A tryptophan dominates this site. It sits on a strand of the target, close to two phenylalanines, and together they offer a broad aromatic surface with charged residues around it. The target is a VOC family protein from Alphaproteobacteria, a member of a superfamily named for the vicinal oxygen chelate fold. The binder is a minibinder of 66 residues.

Target sequence: MPRTAYRLPLSLAGIAFAFAAPLAAQDASATEQEAETLALNHIGLAVSDLDASASFFIDTLGWKPAGGDPSYPAKFVTNGEMFVTLWRVTDPASAVPFDRKTNVGLHHMAITVRDLATLDALYQRFQEHPRVEIEFGPEFLGNGPTTHMMIREPSGIRLEFIVPRGRMSEEERARPNPRTRD

Starting design: MKIKFEDLESYEVKGSTEIPSGPINKNGNRLMAALVSAVMKDGTKRTYVAEMFADSDEMEATDITS

Structure prediction before any mutation:
Amino acid sequence: MPRTAYRLPLSLAGIAFAFAAPLAAQDASATEQEAETLALNHIGLAVSDLDASASFFIDTLGWKPAGGDPSYPAKFVTNGEMFVTLWRVTDPASAVPFDRKTNVGLHHMAITVRDLATLDALYQRFQEHPRVEIEFGPEFLGNGPTTHMMIREPSGIRLEFIVPRGRMSEEERARPNPRTRD
Amino acid sequence: MKIKFEDLESYEVKGSTEIPSGPINKNGNRLMAALVSAVMKDGTKRTYVAEMFADSDEMEATDITS
Repeated sequence: MPRTAYRLPLSLAGIAFAFAAPLAAQDASATEQEAETLALNHIGLAVSDLDASASFFIDTLGWKPAGGDPSYPAKFVTNGEMFVTLWRVTDPASAVPFDRKTNVGLHHMAITVRDLATLDALYQRFQEHPRVEIEFGPEFLGNGPTTHMMIREPSGIRLEFIVPRGRMSEEERARPNPRTRD
Repeated sequence: MKIKFEDLESYEVKGSTEIPSGPINKNGNRLMAALVSAVMKDGTKRTYVAEMFADSDEMEATDITS
């Protein structure tokens, strides 16, 4: 029976179907298979201070409430792209602290920041926040120009805020490492 | 506000989770919280936080489009 190839050799066949990257990829030779797993649907974080952790996302990062369960208790938050669910540990007073070096689990969570000006504004806001611990402020990742910082949110979970080079102008990409500037 | 899915051009549930103490409907589905990206019939894009059952044709939504 006829087997259908993509126009110009790409991806349509007596094979189970799915696809791929840009529409123009259909001009090439072979059938491309889409990834079987897609985006991160949400991430659940166990937290020791639910109200403080939720307030950090909402009041400090500008995220929105996205539901919850007062009986758990749990609070859910979003920035319109990420869906983060916050779940209080059973007994905050006896909770094992976040420790990436001894506890199997989350090492950190990285959040893309829109641009360098926003990263600097967040850094200034974190410096004034009584429940945020800054591990390091804005600096190059490796040789740059990608720039990031690392903090602990009020329950001690490590969060990275990162501006990739693709969100920078050519002038910004050429700047010296902000950690080494006066 | 209540939004029927048929009134949208398209939508995507970007993330969802059941609310453990939430009600269960007659079909056995528990209420969930969701982040919904929608394209309206006029082509505009909206982002909603919502409560819904997985088998519902509508959601109780709040517009968070920025």

The tryptophan is Trp87, and its aromatic neighbors are Phe76 and Phe83. Around them lie Asp69 on a strand, Glu81 in a loop, and Lys64 at the start of another strand. The binder meets this surface mainly with its second and third strands and the loop that follows the second. In the starting model, its Lys14 pairs with Glu81, Thr17 covers the phenylalanines, Pro20 rests on Trp87, and Ala33 sits against Phe76. Every structure here is modelled, and every gain, loss or null effect is a computational estimate rather than a measurement. Each candidate below is compared with the current lead, which at first is the starting design.

## Candidate 1: P20D

The P20D variant is predicted to lose affinity for the target. Position 20 lies in the loop after the binder's second strand, where Pro20 packs against the target's Asp69 and Trp87. Asp20 gives up the contact with Trp87 and gains a backbone hydrogen bond to Asp69, but it also brings its own negative charge close to that acid. Repulsion between the two like charges probably outweighs the new bond. The starting design remains the current lead.

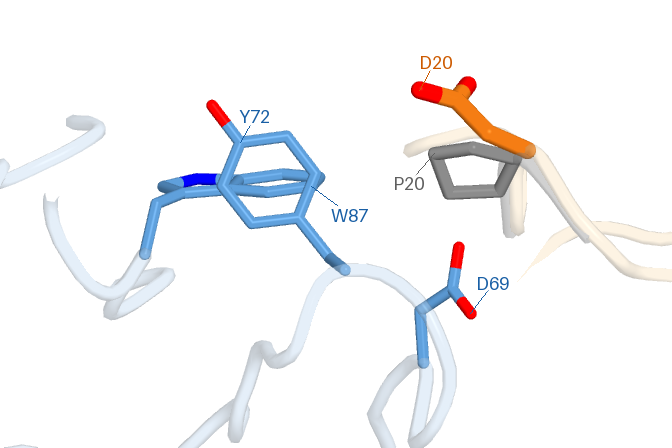
Close-up of P20D, with the old side chain in gray, the new one in orange and the target's Asp69, Tyr72 and Trp87 in blue. Dashes in these pictures mark polar contacts in a single prediction; a bond that most other predictions lack is treated as absent in the text.

## Candidate 2: S16W and I19Q

Under S16W and I19Q together, predicted binding to the target is far worse. Ser16, on the second strand, makes a backbone hydrogen bond to the target's Asn41 and His42, while Ile19, in the loop beyond, packs on Asp69. The model of the double mutant is too uncertain for its contacts to be read. Tryptophan may simply be too large for position 16, but the polar glutamine at 19 could be equally to blame. The lead is unchanged.

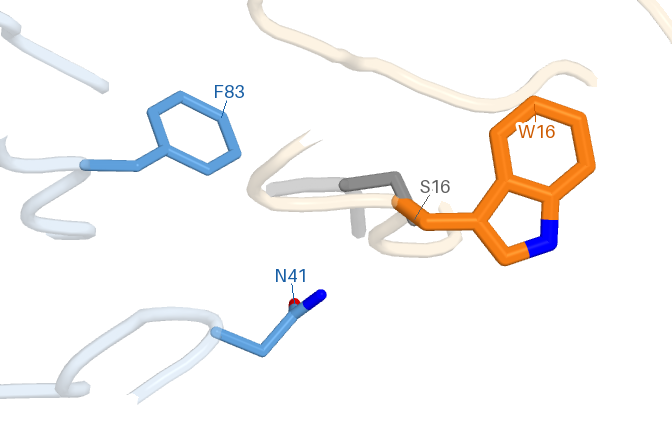
Close-up of S16W laid onto the earlier design's pose, near the target's Asn41 and Phe83.

## Candidate 3: G15F and A33F

Once the G15F and A33F variant is considered, binding is expected to decrease sharply relative to the current lead. Gly15 is on the second strand and makes only slight contact with the target's Asn41 and Phe83. Ala33, on the third strand, packs on Phe76. With both changed to phenylalanine, no reliable placement of the binder emerges. Two bulky rings probably crowd a closely packed surface, though the pair cannot show which one matters more. The starting design still leads.

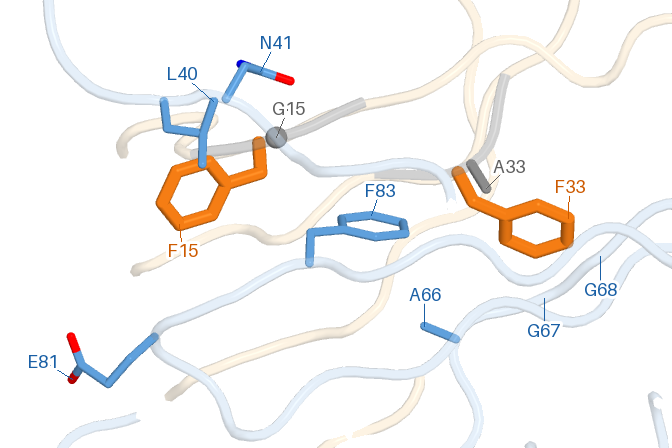
Close-up of G15F and A33F, with the target's Leu40, Asn41, Ala66, Gly67, Gly68, Glu81 and Phe83.

## Candidate 4: E18P and L35G

Should E18P and L35G be made, recognition of the target is predicted to deteriorate. Glu18, at the end of the second strand, only grazes the target's Phe76 and Trp87. Leu35, on the third, packs on Thr78, Gly80 and Glu81. Pro18 has no lasting contact, and Gly35 keeps just a light touch on Phe83. The binder also shifts: Lys14 loses a hydrogen bond to the backbone of Gly80 and Thr17 leaves Phe83, while Ser21 gains a hydrogen bond to Ser71. The missing leucine side chain is a likely contributor, but E18P is not separated from it. This candidate is set aside.

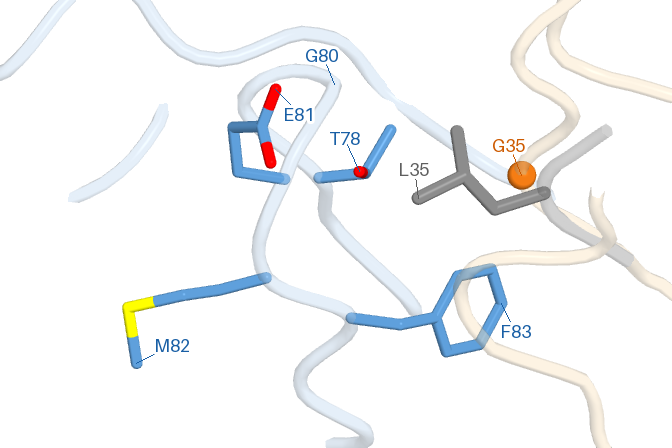
Close-up of L35G, with the target's Thr78, Gly80, Glu81, Met82 and Phe83.

## Candidate 5: S16P and N29K

I'd call S16P with N29K a loser for binding the target, and by a wide margin in the predictions. Ser16 holds Asn41 and His42 of the target through its backbone; Asn29, in a loop, has no steady contact with the target. The new model gives no dependable view of either replacement. Proline restricts the backbone and generally suits a strand poorly, so it may disturb the very part of residue 16 that does the bonding. The current lead stays as it was.

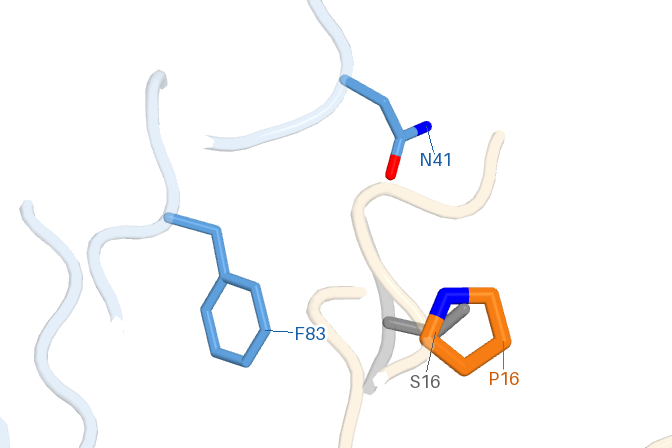
Close-up of S16P, near the target's Asn41 and Phe83.

## Candidate 6: S16D and S21T

The S16D and S21T variant is predicted to lose a great deal of affinity for the target. Besides the backbone bond from Ser16 to Asn41 and His42, the lead has Ser21, a loop residue that hydrogen-bonds to the target's Asp69 through both backbone and side chain. Neither set of contacts can be traced with confidence in the variant. Threonine keeps serine's hydroxyl but adds bulk, and aspartate adds a charge; either might be harmful here. The starting design is retained.

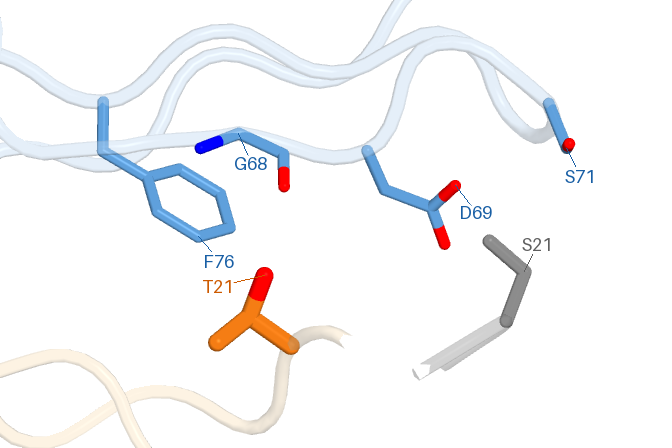
Close-up of S21T laid onto the earlier design's pose, with the target's Gly68, Asp69, Ser71 and Phe76.

## Candidate 7: A33V and V49L

Under A33V and V49L, binding to the target is far worse by prediction. These positions sit on the binder's third and fourth strands, with Ala33 against the target's Phe76 and Val49 against Ala66. Both mutations keep the side chain nonpolar and make it larger, and the resulting pose is not trustworthy. Limited space is a reasonable inference, shared between two positions that were changed at once. There is no new lead.

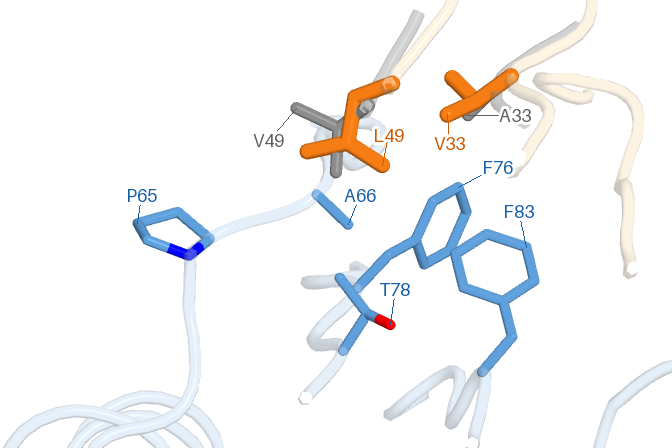
Close-up of A33V and V49L, with the target's Pro65, Ala66, Phe76, Thr78 and Phe83.

## Candidate 8: A33D and V49T

Once the A33D and V49T variant is considered, binding is expected to increase relative to the current lead. Ala33 touches only Phe76. Asp33 still packs there, reaches Gly67 as well, and makes a side-chain hydrogen bond to the backbone of Gly68. Thr49 goes on packing against Ala66 just as Val49 did. The added polar contact at 33 may help, but the two mutations arrive together and the credit cannot be divided. Both are carried forward in the new current lead.

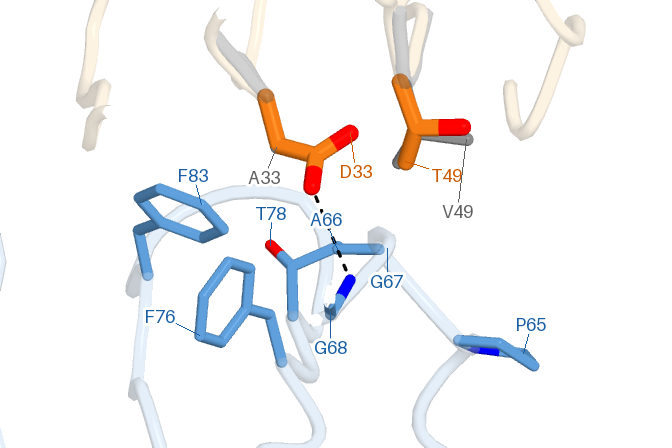
Close-up of A33D and V49T, with the target's Pro65, Ala66, Gly67, Gly68, Phe76, Thr78 and Phe83.

## Candidate 9: S16A and N29K

Should S16A and N29K be made, recognition of the target is predicted to improve. In this model Ala16 no longer shows a steady version of the backbone bond that Ser16 makes to Asn41 and His42. Lys29, like Asn29, has no lasting contact with the target. The contacts therefore do not explain the gain. Alanine is at least small and uncharged, unlike the tryptophan and aspartate tried at 16 before. Both mutations join the current lead.

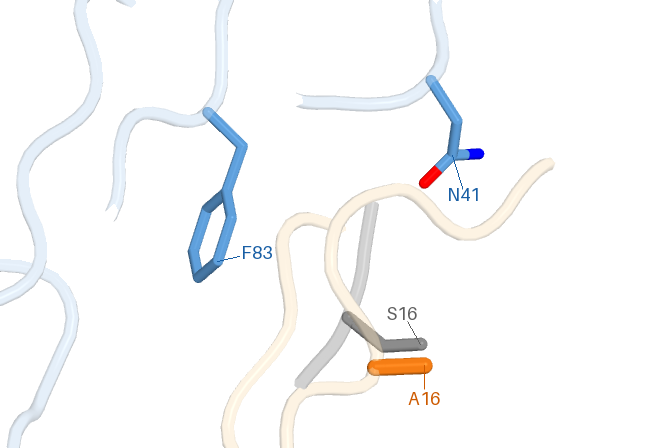
Close-up of S16A, near the target's Asn41 and Phe83.

## Candidate 10: A34M and T49Q

I'd call A34M with T49Q a loser for binding the target, with a large predicted drop. Ala34, on the third strand, lightly touches the target's Phe83, and Met34 has no stable contact at all. Gln49 still packs on Ala66, as Thr49 does, yet the binder as a whole moves. Both new side chains are longer than the old ones, which may be what displaces it, but the model does not say which is responsible. Neither mutation is kept.

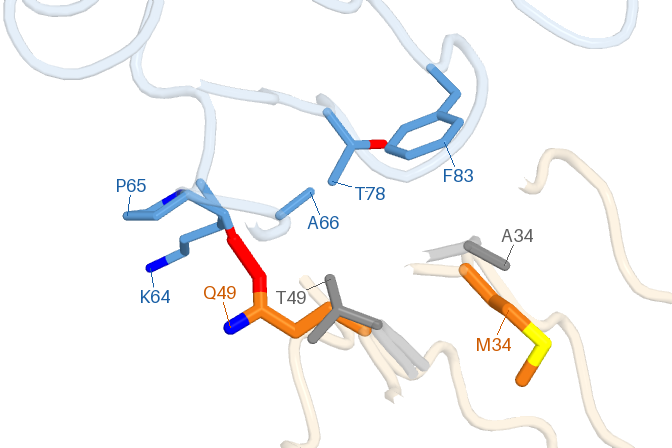
Close-up of A34M and T49Q, with the target's Lys64, Pro65, Ala66, Thr78 and Phe83.

## Candidate 11: A34V

The A34V variant is predicted to keep roughly the affinity of the current lead. Ala34's light touch on Phe83 is replaced by an equally light one on the target's Ile15. The pose shifts, and the binder's Leu35 no longer packs on Glu81. Valine adds less bulk than methionine, and position 34 contributes little in either form, which fits a small net effect. With no gain to justify a change, Ala34 stays.

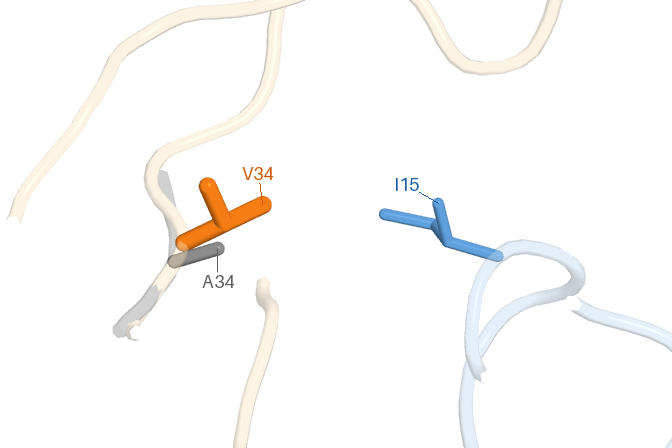
Close-up of A34V, with the old binder laid onto the new pose, near the target's Ile15.

## Candidate 12: K14A and I64F

Under K14A and I64F, predicted binding to the target is far worse. Lys14, on the second strand, has only light contact with Asn41 and Glu81 in the lead's model at this stage, while Ile64, in a loop near the end of the chain, packs on the target's Lys64. No confident arrangement is found for the double mutant. Alanine removes a positive charge from beside Glu81, a plausible cost, but the larger ring at 64 may also contribute. The lead holds.

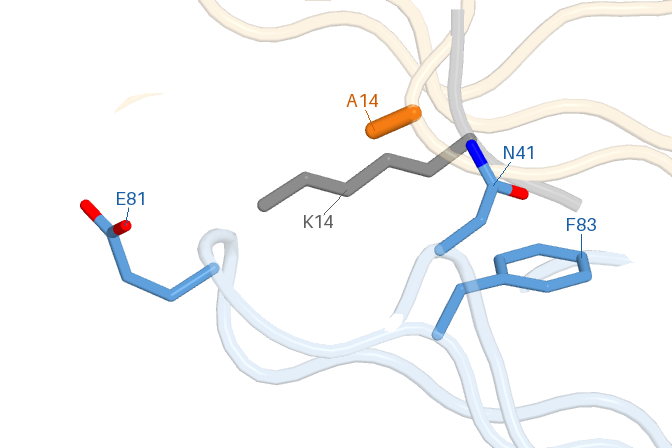
Close-up of K14A laid onto the earlier design's pose, with the target's Asn41, Glu81 and Phe83.

## Candidate 13: T17Q

Once the T17Q variant is considered, binding of the binder to the target is expected to increase relative to the current lead. Thr17, in the middle of the second strand, packs on Phe76, Phe83 and Thr85. Gln17 keeps all three, extends to Trp87, and adds a hydrogen bond to His42. A longer side chain with a polar end plausibly suits a spot where aromatic surface meets a histidine. This mutation stands alone, so the predicted gain belongs to it. T17Q enters the current lead.

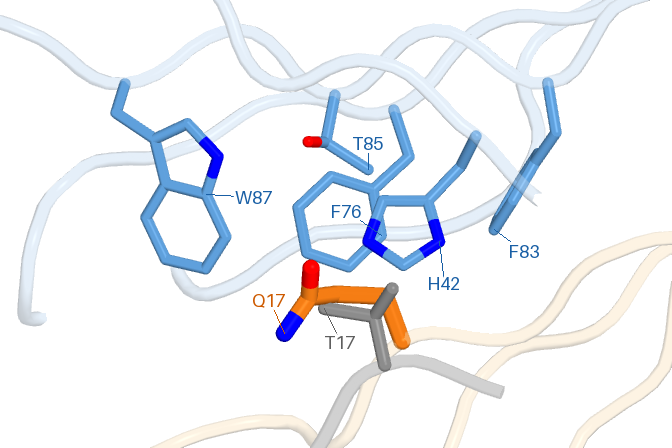
Close-up of T17Q, with the target's His42, Phe76, Phe83, Thr85 and Trp87.

## Candidate 14: K14Q

Should K14Q be made, recognition of the target is predicted to deteriorate. Lys14 forms a salt bridge with the target's Glu81. Gln14 cannot, since it is uncharged; instead its backbone hydrogen-bonds to Asn41, and the binder's Thr47 comes to pack on Gly80. These additions do not appear to make up for the lost charge pairing. As a single mutation, this is clearer evidence for lysine than the earlier K14A pair. Lys14 is kept.

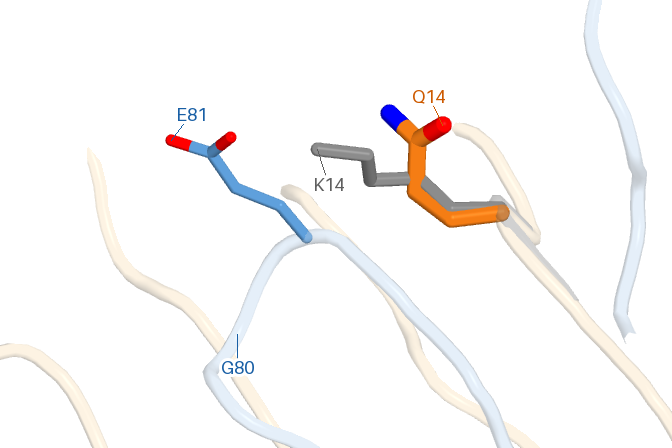
Close-up of K14Q, near the target's Gly80 and Glu81.

## Candidate 15: I19V and L35K

I'd call I19V with L35K a loser for binding the target, again with a large predicted loss. Ile19 packs on Asp69, and Leu35 on Thr78, Gly80 and Glu81. The variant yields no pose firm enough to interpret. A lysine near Glu81 might look attractive on charge alone, but it gives up leucine's nonpolar side chain, which may be the greater need. Valine's slightly smaller size could also count. The current lead continues unchanged.

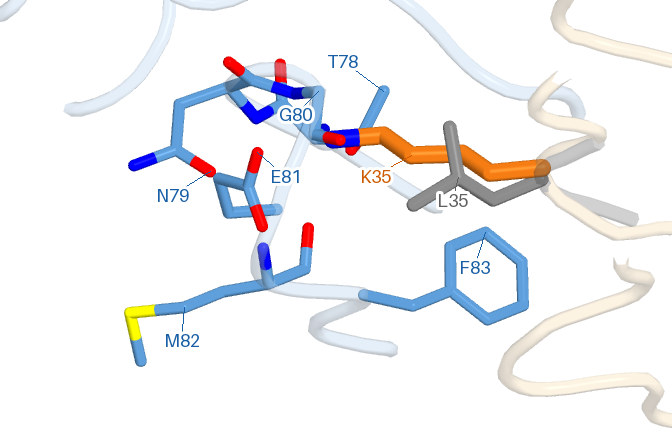
Close-up of L35K laid onto the earlier design's pose, with the target's Thr78, Asn79, Gly80, Glu81, Met82 and Phe83.

## Candidate 16: K14H and P20F

The K14H and P20F variant is predicted to lose much of its affinity for the target. It replaces both the lysine paired with Glu81 and the proline resting on Asp69 and Trp87. The model settles on no clear binding mode. Histidine is a weaker carrier of positive charge than lysine, and phenylalanine is much bulkier than proline, so either could plausibly do damage. Lys14 and Pro20 both remain.

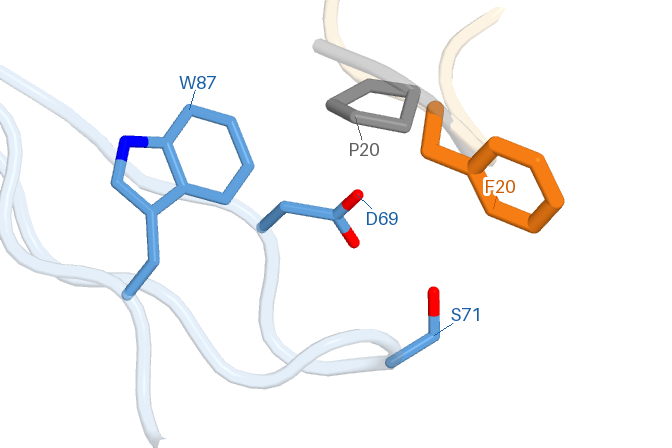
Close-up of P20F, with the target's Asp69, Ser71 and Trp87.

## Candidate 17: D33A

Under D33A, predicted binding to the target is essentially unaffected. Asp33 packs on Ala66, Gly67 and Phe76 and hydrogen-bonds to the backbone of Gly68. Ala33 keeps only Phe76. Losing so many contacts at so little cost suggests that they add little net strength in this lead, perhaps because burying a charge offsets what it gains. It also adds doubt about how much A33D contributed earlier. The lead keeps Asp33.

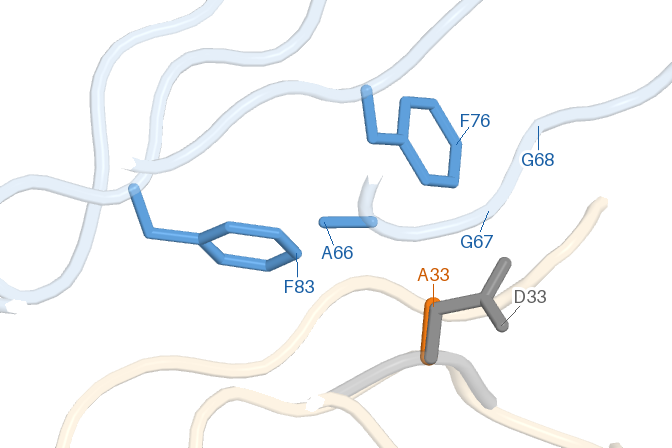
Close-up of D33A, with the target's Ala66, Gly67, Gly68, Phe76 and Phe83.

## The best design and what the target wants

The best design overall carries S16A, T17Q, N29K, A33D and V49T, and is predicted to bind far better than the starting design.

Final design: MKIKFEDLESYEVKGAQEIPSGPINKNGKRLMDALVSAVMKDGTKRTYTAEMFADSDEMEATDITS

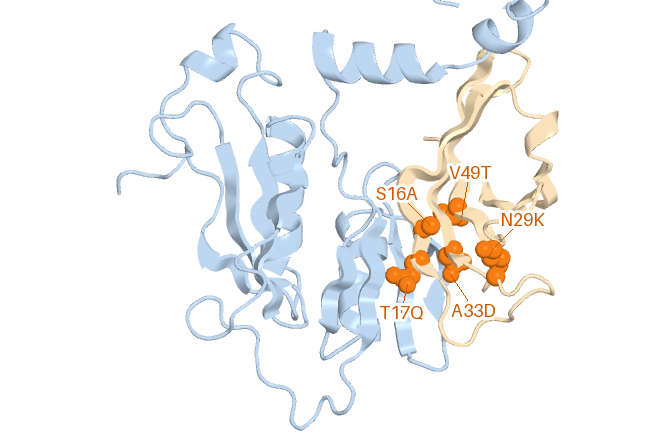
The whole final complex, with the target in pale blue, the binder in pale orange and the side chains that differ from the start as orange spheres.

The predictions favor a binder that matches this target's mixture of aromatic surface and scattered charge. At position 17, they favor a long side chain with a polar end: glutamine covers Phe76, Phe83, Thr85 and Trp87 while bonding to His42. At position 14 they favor lysine, opposite Glu81. The loss with K14Q is the clean evidence, and the failures with alanine and histidine agree, though each had a partner.

Near Asp69, the loop does best with Ile19, Pro20 and Ser21 left alone. An acid at 20 is predicted to hurt by itself; the evidence against changing 19 or 21 comes only from pairs. Leu35 likewise seems to want a nonpolar side chain of real size, since glycine and lysine both accompany losses, again in pairs.

Position 16 appears to need something small and uncharged. In the final model Ala16 makes the backbone bond to Asn41 and His42, so the serine side chain is not required for it. Tryptophan, proline and aspartate all coincide with large losses there. At 33, alanine and aspartate are nearly interchangeable in the late lead, while valine and phenylalanine appear only in failed pairs. At 49, threonine is compatible with the best design, whereas leucine and glutamine are found only in losing ones.

What to avoid, then, is added bulk where the strands pack closely, negative charge beside Asp69, and loss of the positive charge facing Glu81.